# Fitting a nanobody to a PTS sugar transporter subunit

A surface that mixes nonpolar and charged groups poses two problems at once: a binder must cover the hydrophobic side chains without stranding the charges beside them. The site considered here, on PTS sugar transporter subunit IIB from Leuconostoc, sets proline, leucine and tyrosine among lysine, arginine and aspartate. All structures and binding outcomes described here are computed, and none is measured.

Target sequence: MAMGNKKLLLVGDQTPTITRLVSAIKKAATAQEKSYTIVVTSHSHVDEQLRAVQPDIVLLTPQLAYLKAEMQRQTDEFGVPLAVIKLSDYTQMTGANILLTAEQMIIT

Starting nanobody: QLQLVESGGGLVQAGGSLRLSCTASGSIYEAGWFRQGPGKEREFVAYIKGRGGSKYYADSVKGRFTISRDNAKNTLYLQMNSLKSEDTAVYYCAATEFDDDTNLVWGKGTRVTVSS

Predicted structure:
């Protein structure tokens, strides 16, 4: 498994909730001695950010899950896995569960 | 496939109340209400965890909105009190069929308009 700097593209508005979610994921990564770069983008800029960031995974927030099919088309063109953050993890900020989901998608 | 149908939306004056319902075609596990105002991304409103009934609310609606569910009727409710013009949106219910399911099913939405 590749360790070290992984890039995570998180799709959602820049809101206080997303800021807390990013902090929760970083805290979990630090506790596991892993380094993640987390970039947040709105759903309308995902294509641009796929090019600019070249992320290892795209995470879609649950309020945007209705866009999953469209997002999957874009991420497939770049060969990047896509996962939807579980609603309970989003509302409870369970960063460790979100990180586990991301890492499982990267491995496969 | 699980289907969700919202009802109860309409036009209401500021300070008024509405009760939204979401009827599911089968059992639901985790469920919540979301809304999308004009020109905005869809945002979280309220969530009820599993059958245990733990409830979570967005800061903007806390104290004014109450989520509840009736498991026997496969129905989710949102009681909206002290409505404000900023509550104007299309309200969507969303639910999972199973615990640990990441497949969130959405209703078609019900429009709520709060006039000042």
């Amino acid at each position: 498994m590749a360790m070290g700097n992984k890039k995570l593209l998180l799709v959602g508005d820049q809101t206080p909730t997303i800021t807390r979610l990013v902090s929760a994921i970083k805290k979990a990564a630090t506790a596991q001695e892993k380094s993640y770069t987390i970039v947040v983008t709105s759903h309308s800029h995902v294509d641009e950010q796929l090019r600019a960031v070249q992320p290892d995974i795209v995470l879609l927030t649950p309020q945007l899950a209705y866009l999953k099919a469209e997002m999957q088309r874009q991420t497939d063109e770049f060969g990047v896995p896509l996962a939807v953050i579980k609603l309970s993890d989003y509302t409870q900020m369970t960063g460790a569960n979100i990180l586990l989901t991301a890492e499982q998608m990267i491995i496969t | 496939q699980l289907q969700l149908v919202e009802s109860g939306g309409g036009l209401v004056q500021a300070g008024g109340s509405l009760r939204l319902s979401c009827t599911a075609s089968g059992s639901i596990y985790e469920a919540g209400w979301f809304r999308q105002g004009p020109g905005k991304e869809r945002e979280f409103v309220a969530y009820i965890k599993g059958r245990g009934g733990s409830k979570y609310y967005a800061d903007s609606v806390k104290g004014r909105f109450t989520i509840s569910r009736d498991n026997a009727k496969n129905t989710l409710y949102l009681q909206m009190n002290s409505l404000k013009s900023e509550d104007t949106a299309v309200y969507y219910c969303a639910a999972t069929e199973f615990d640990d399911d990441t497949n969130l099913v959405w209703g078609k939405g019900t429009r709520v308009t709060v006039s000042s």

Numbering is sequential along each chain and follows no antibody scheme. Initially, binder Phe34, Phe44, Tyr47 and Tyr56 cover the target helix spanning Leu87 to Gln92. Binder Arg42, Leu104 and Trp106 meet the target loop from Pro62 to Tyr66, while binder Glu41 hydrogen-bonds to target His43.

## Trial 1: Leu104Thr

Leu104Thr leaves predicted binding about the same. Leucine rests against target Pro62, and the smaller, more polar threonine reaches both Pro62 and Leu87 as the nanobody shifts. Contacts elsewhere are exchanged without net benefit, so the starting design remains the current lead.

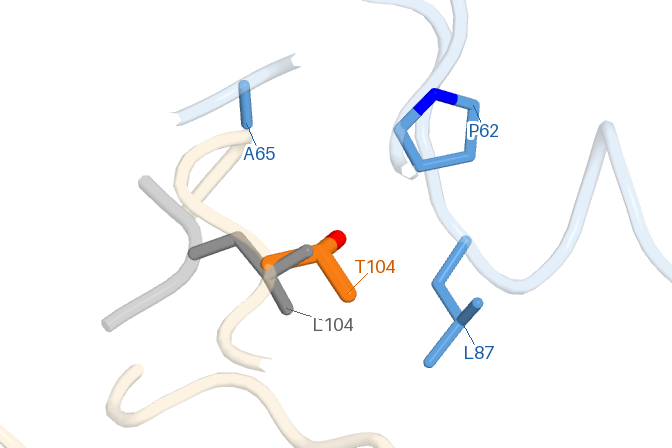
Leu104Thr is shown with the old side chain gray, the new one orange, and target Pro62, Ala65 and Leu87 blue. The close-ups each come from a single predicted structure, whose polar contacts are dashed; the text goes by what most predictions agree on, which may be fewer bonds.

## Trial 2: Asp100Gln + Leu104Ile

Asp100Gln + Leu104Ile makes little difference to predicted binding and is set aside. Glutamine, like aspartate, only grazes target Lys86, and isoleucine preserves the nonpolar contact with target Pro62. Position 104 appears to tolerate modest changes of shape.

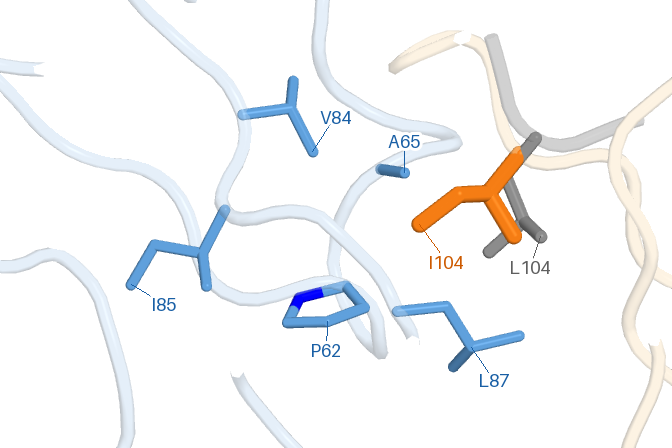
Leu104Ile is shown with target Pro62, Ala65 and Leu87.

## Trial 3: Lys49Ala

With Lys49Ala, the nanobody is predicted to bind far more tightly, and this variant becomes the current lead. Lysine only brushes target Gln92, and alanine has no lasting contact. Elsewhere, binder Glu41 loses its hydrogen bond to the backbone of target Asp13, and binder Trp106 leaves target Gln63. These changes do not explain so large a gain.

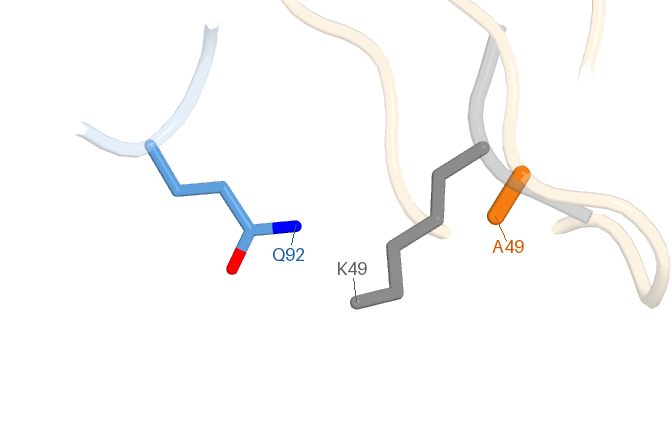
Lys49Ala is shown beside target Gln92.

## Trial 4: Arg51Ser + Thr102Phe + Asn103Asp + Leu104Phe

This combination is predicted to bind more weakly and is dropped. Binder residues 51 and 103 stay clear of the target. Residue 102 trades target Lys86 for target Thr101, while Phe104 presses against target Pro62, Ala65 and Leu87, which leucine only skimmed.

However, binder Glu41 loses its hydrogen bond to target His43, and binder Asp59 loses a salt bridge to target Arg20. The added rings may gain local packing at the expense of polar contacts, although no single substitution can be blamed.

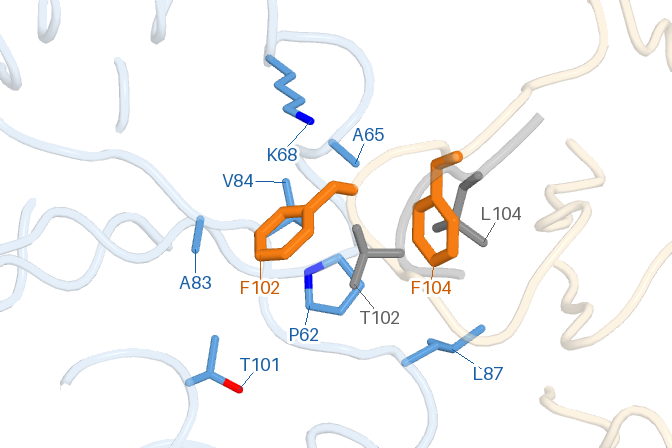
Leu104Phe + Thr102Phe is shown with target Pro62, Ala65, Leu87 and Thr101.

## Trial 5: Gly32Leu + Tyr47Pro + Tyr56Ile + Thr102Ile

Together, these substitutions give a nanobody predicted to bind far more weakly. In the current lead, the two tyrosines cover target Leu87, Ser88, Thr91 and Gln92, Gly32 grazes target Leu87, and Thr102 meets target Lys86. The variant cannot be placed reliably, so its contacts are unknown. Lost aromatic packing and backbone strain from proline are both plausible causes.

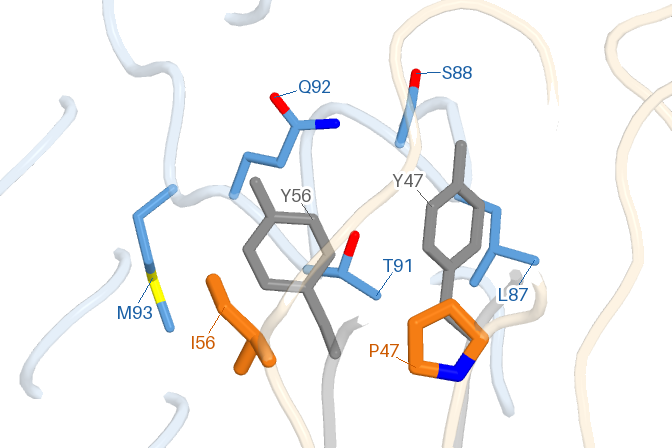
Tyr56Ile + Tyr47Pro is overlaid on the earlier pose, near target Leu87, Ser88, Thr91 and Gln92.

## Trial 6: Glu30Tyr + Thr102Asp + Asn103Asp + Leu104Asp

Much weaker binding is predicted for this set, and no dependable complex emerges. It replaces binder Glu30, which hydrogen-bonds to target Ser88, and puts three consecutive carboxylates in a segment near target Lys86, Pro62 and Leu87. Charge at position 104 could be costly against such nonpolar neighbours, but the four effects are entangled.

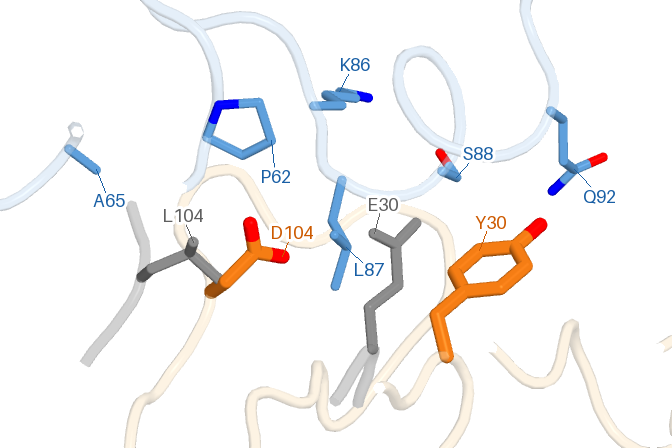
Glu30Tyr + Leu104Asp is shown with target Pro62, Lys86, Leu87 and Ser88.

## Trial 7: Glu30Tyr

Carrying Glu30Tyr alone, the nanobody is predicted to bind far more weakly, with no well-defined position on the target. This substitution could therefore account for the preceding result by itself. Glutamate accepts a hydrogen bond from target Ser88 and lies near the positive target Lys86, a setting that probably suits a carboxylate better than a bulky, neutral ring.

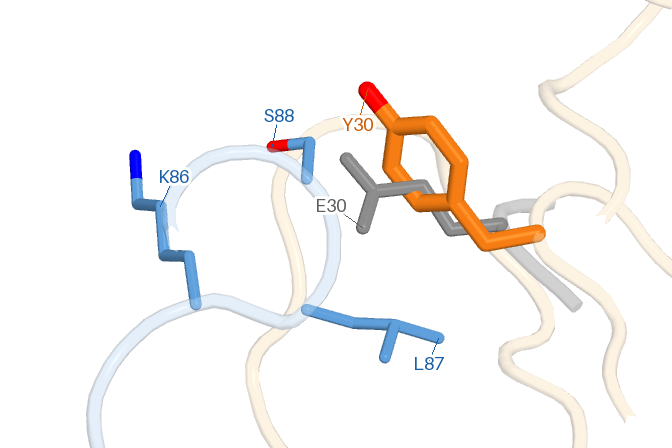
Glu30Tyr is shown beside target Lys86, Leu87 and Ser88.

## Trial 8: Ala49Lys + Phe98Ser + Thr102Leu + Leu104Phe

This variant is predicted to bind much more weakly, so the current lead stands. Lys49 again brushes target Gln92, residue 98 remains out of contact, Leu102 keeps the packing against target Lys86, and Phe104 meets target Leu87. The hydrogen bonds from binder Glu30 to target Ser88 and from binder Glu41 to target His43 disappear. Both those losses and the reversal of Lys49Ala may contribute.

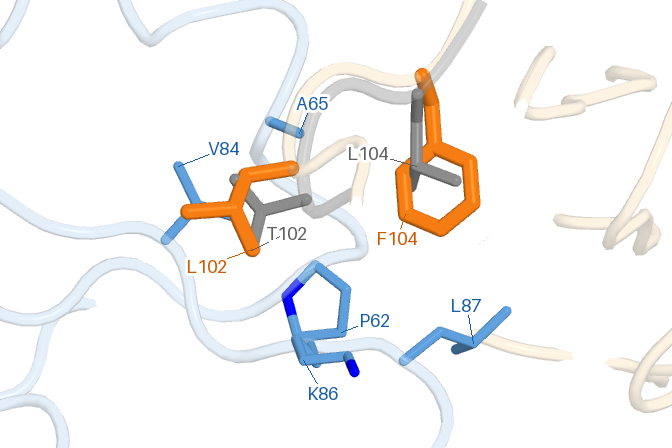
Leu104Phe + Thr102Leu is shown with target Pro62, Lys86 and Leu87.

## Trial 9: Asp99Glu + Asn103Asp

The Asp99Glu + Asn103Asp variant is predicted to bind more tightly, and both substitutions join Ala49 in the current lead. Neither original residue holds a contact. Now Asp103 forms a salt bridge with target Lys68, and the longer Glu99 just reaches target Lys86.

Matching acids to these lysines apparently outweighs losing the hydrogen bond from binder Glu30 to target Ser88 and the packing of binder Thr102 against target Lys86. Neither substitution is tested alone, so the credit belongs to the pair.

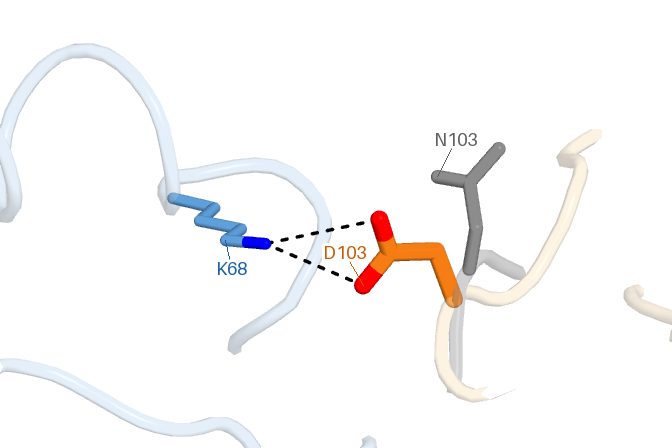
Asn103Asp is shown beside target Lys68.

## Trial 10: Arg51Ser + Lys55Thr

Predicted binding is essentially unchanged by Arg51Ser + Lys55Thr, which is not kept. Neither position engages the target before or after, although binder Phe34 slips off target Leu87. These two positive charges seem dispensable.

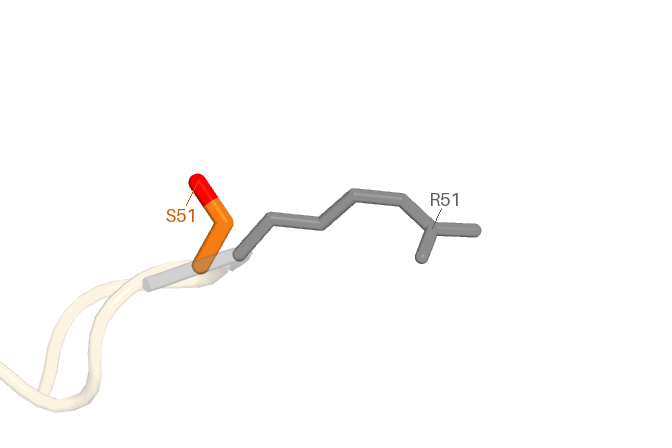
Arg51Ser is shown with no target residue close enough to draw.

## Trial 11: Glu30Ala + Tyr47Gln + Tyr56Leu + Asp101Arg

With these four substitutions, the nanobody is predicted to bind far more weakly, and its placement becomes uncertain. It loses the rings that lie against target Leu87, Ser88 and Thr91. It also loses two acids bordering target Lys86, one of them to a positive arginine. Poorer packing, charge repulsion or both could be responsible.

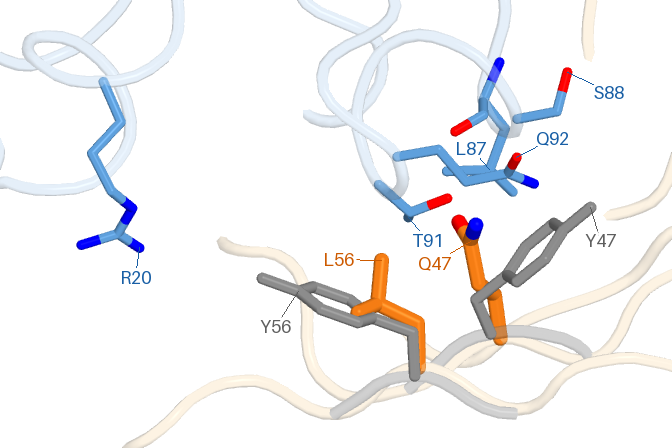
Tyr47Gln + Tyr56Leu is overlaid on the earlier pose, near target Leu87, Ser88 and Thr91.

## Trial 12: Arg51Ser

On its own, Arg51Ser has no appreciable effect on predicted binding. Neither side chain holds onto the target. Binder Glu30 regains its hydrogen bond to target Ser88 without evident benefit, and the current lead stays.

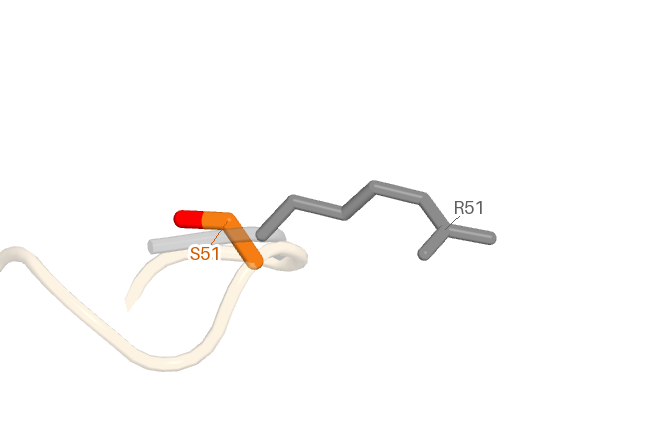
Arg51Ser is shown without any nearby target residue.

## Trial 13: Glu30Tyr + Gly50Trp + Arg51Ile + Leu104Phe

Predicted binding weakens sharply with this group, which yields no trustworthy complex. In the current lead, positions 50 and 51 are off the interface, Leu104 skims target Pro62 and Leu87, and Glu30 borders target Lys86 to Ser88. Glu30Tyr is the likeliest cause, given its effect alone.

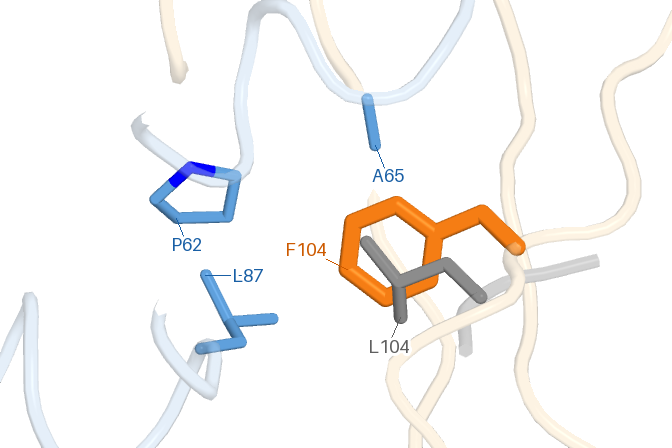
Leu104Phe is shown with target Pro62, Ala65 and Leu87.

## Trial 14: Tyr47Trp

The Tyr47Trp variant is predicted to bind far more weakly. Tyrosine fits against target Leu87, Ser88 and Thr91, whereas tryptophan leaves the nanobody without a reliable placement. Aromatic character is evidently insufficient here: the larger indole may not fit against the helix, or the tyrosine hydroxyl may matter.

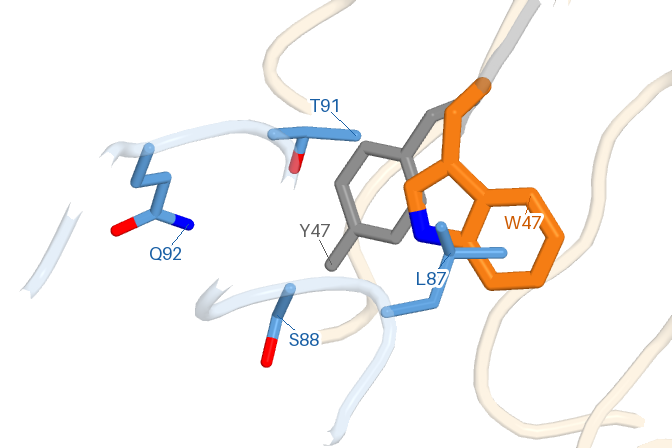
Tyr47Trp is shown with target Leu87, Ser88, Thr91 and Gln92.

## Trial 15: Gly50Trp

Gly50Trp leaves predicted affinity about level and is not adopted. Neither residue makes a persistent target contact, which may be why so much added bulk is tolerated. Binder Thr102 and Leu104 settle against target Lys86 and Pro62, respectively, to no clear advantage.

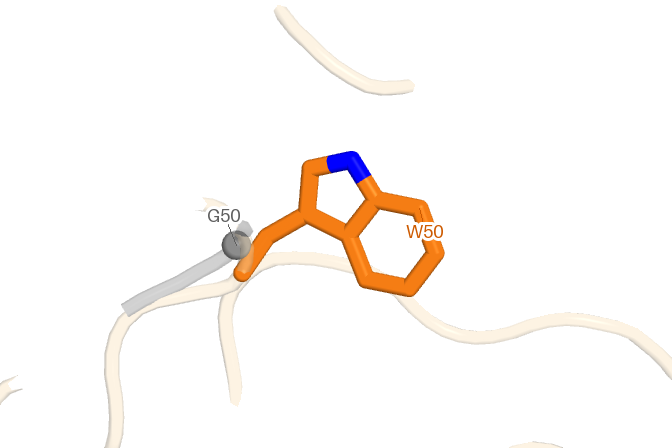
Gly50Trp is shown with no target residue in drawing range.

## Trial 16: Glu30Tyr + Glu99Pro + Thr102Asp + Leu104Phe

The resulting nanobody is predicted to bind much more weakly, and its contacts cannot be assigned. Binder Glu30 and Glu99, both at the edge of target Lys86, are gone, and proline may distort the binder loop. Glu30Tyr again offers a sufficient explanation, so little can be concluded about the others.

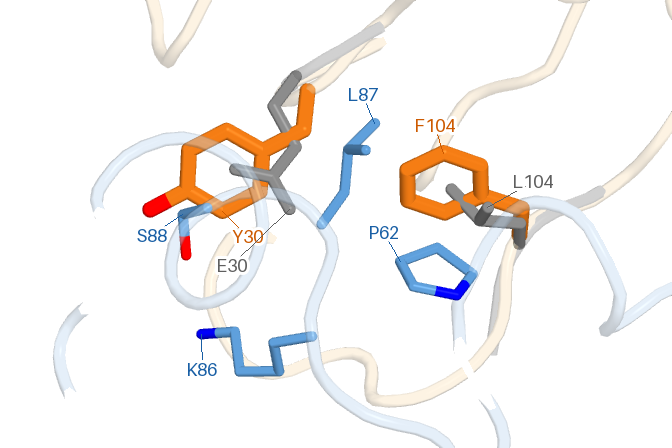
Glu30Tyr + Leu104Phe is overlaid on the earlier pose, near target Pro62, Lys86, Leu87 and Ser88.

## Trial 17: Gly50Trp + Tyr56Lys

Gly50Trp + Tyr56Lys is predicted to bind about as tightly as the current lead, which is retained. Trp50 stays off the target, while Lys56 takes over the tyrosine's contact with target Thr91, perhaps through its methylene groups. Position 56 thus appears not to need a ring.

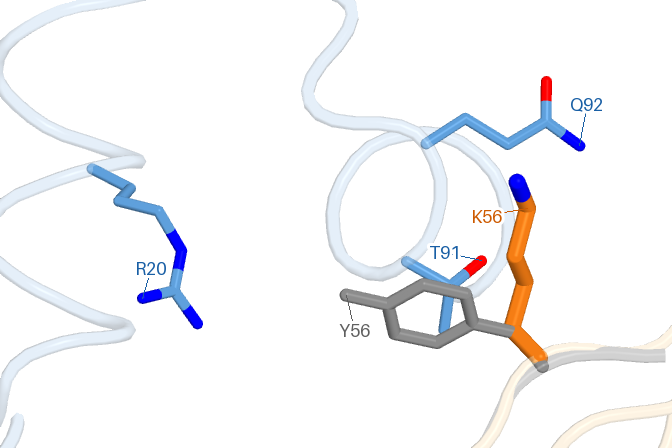
Tyr56Lys is shown with target Arg20, Thr91 and Gln92.

## Trial 18: Glu30Lys + Gly50Trp

For Glu30Lys + Gly50Trp, the prediction is far weaker binding, with no settled arrangement of the complex. Because Gly50Trp alone is neutral, suspicion falls on Glu30Lys, which would put a positive charge near target Lys86. Every replacement of Glu30 accompanies a large loss, yet its hydrogen bond comes and goes harmlessly in trials 9 and 12. Its charge may matter more than that one bond.

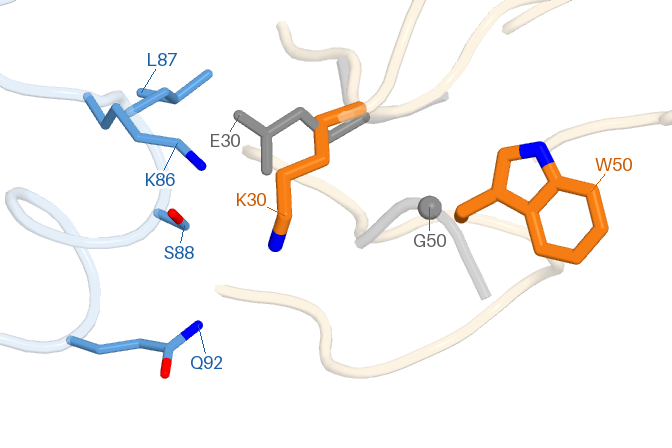
Glu30Lys + Gly50Trp is overlaid on the earlier pose, near target Lys86, Leu87, Ser88 and Gln92.

## Trial 19: Ala49Lys + Gly50Trp + Arg51Ser + Tyr56Lys

This combination is predicted to bind more tightly and becomes the current lead. Binder residues 49 to 51 have no lasting target contacts before or after, and Lys56 keeps the contact with target Thr91. Elsewhere, binder Glu99 gains a backbone hydrogen bond to target Lys86, binder Leu104 settles on target Pro62, and binder Phe34 leaves target Leu87.

The direct contacts do not explain the improvement. Three of these substitutions are neutral in earlier trials, and the fourth undoes a large gain, so the effect of residue 49 seems to depend on the surrounding sequence.

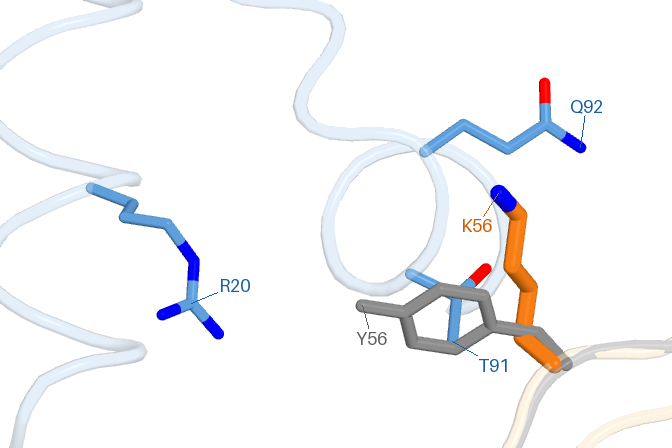
Tyr56Lys is shown beside target Arg20, Thr91 and Gln92.

## Gly50Trp + Arg51Ser + Tyr56Lys + Asp99Glu + Asn103Asp

The design from trial 19 is the best overall. It differs from the start by these five substitutions and is predicted to bind far more tightly, through a confidently modelled interface.

Final nanobody: QLQLVESGGGLVQAGGSLRLSCTASGSIYEAGWFRQGPGKEREFVAYIKWSGGSKKYADSVKGRFTISRDNAKNTLYLQMNSLKSEDTAVYYCAATEFEDDTDLVWGKGTRVTVSS

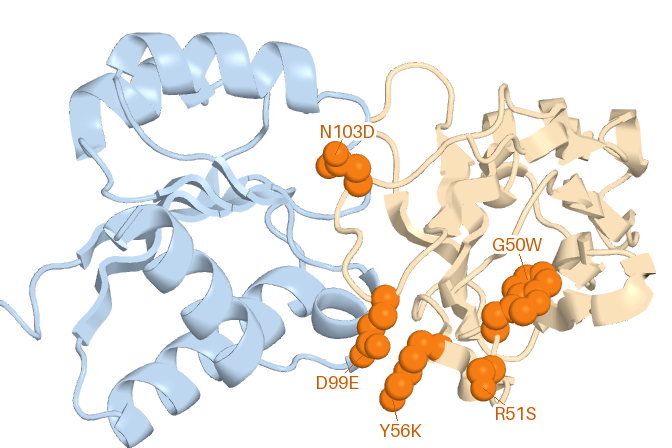
The final complex is shown with the target pale blue, the binder pale orange, and side chains that differ from the start as orange spheres.

The predictions favor an aromatic centre flanked by acids. Binder Tyr47 and Phe44 cover the target helix, while Phe34, Arg42, Leu104 and Trp106 cover the loop from target Pro62 to Tyr66. Around them, binder Glu30 and Glu99 engage target Ser88 and Lys86, binder Asp103 and Asp59 pair with target Lys68 and Arg20, and binder Glu41 bonds to target His43. Binder positions 34, 41, 42, 44, 59 and 106 are never varied, so their importance is inferred from contacts alone.

Among the tested positions, the predictions favor keeping glutamate at 30 and tyrosine at 47, and installing Glu99 and Asp103 together. Position 56 accepts tyrosine or lysine, position 104 accepts leucine, isoleucine or threonine, and residue 49 is best judged with its neighbours. They argue against tyrosine or lysine at 30, tryptophan at 47 and, less certainly because it is never tested alone, phenylalanine at 104.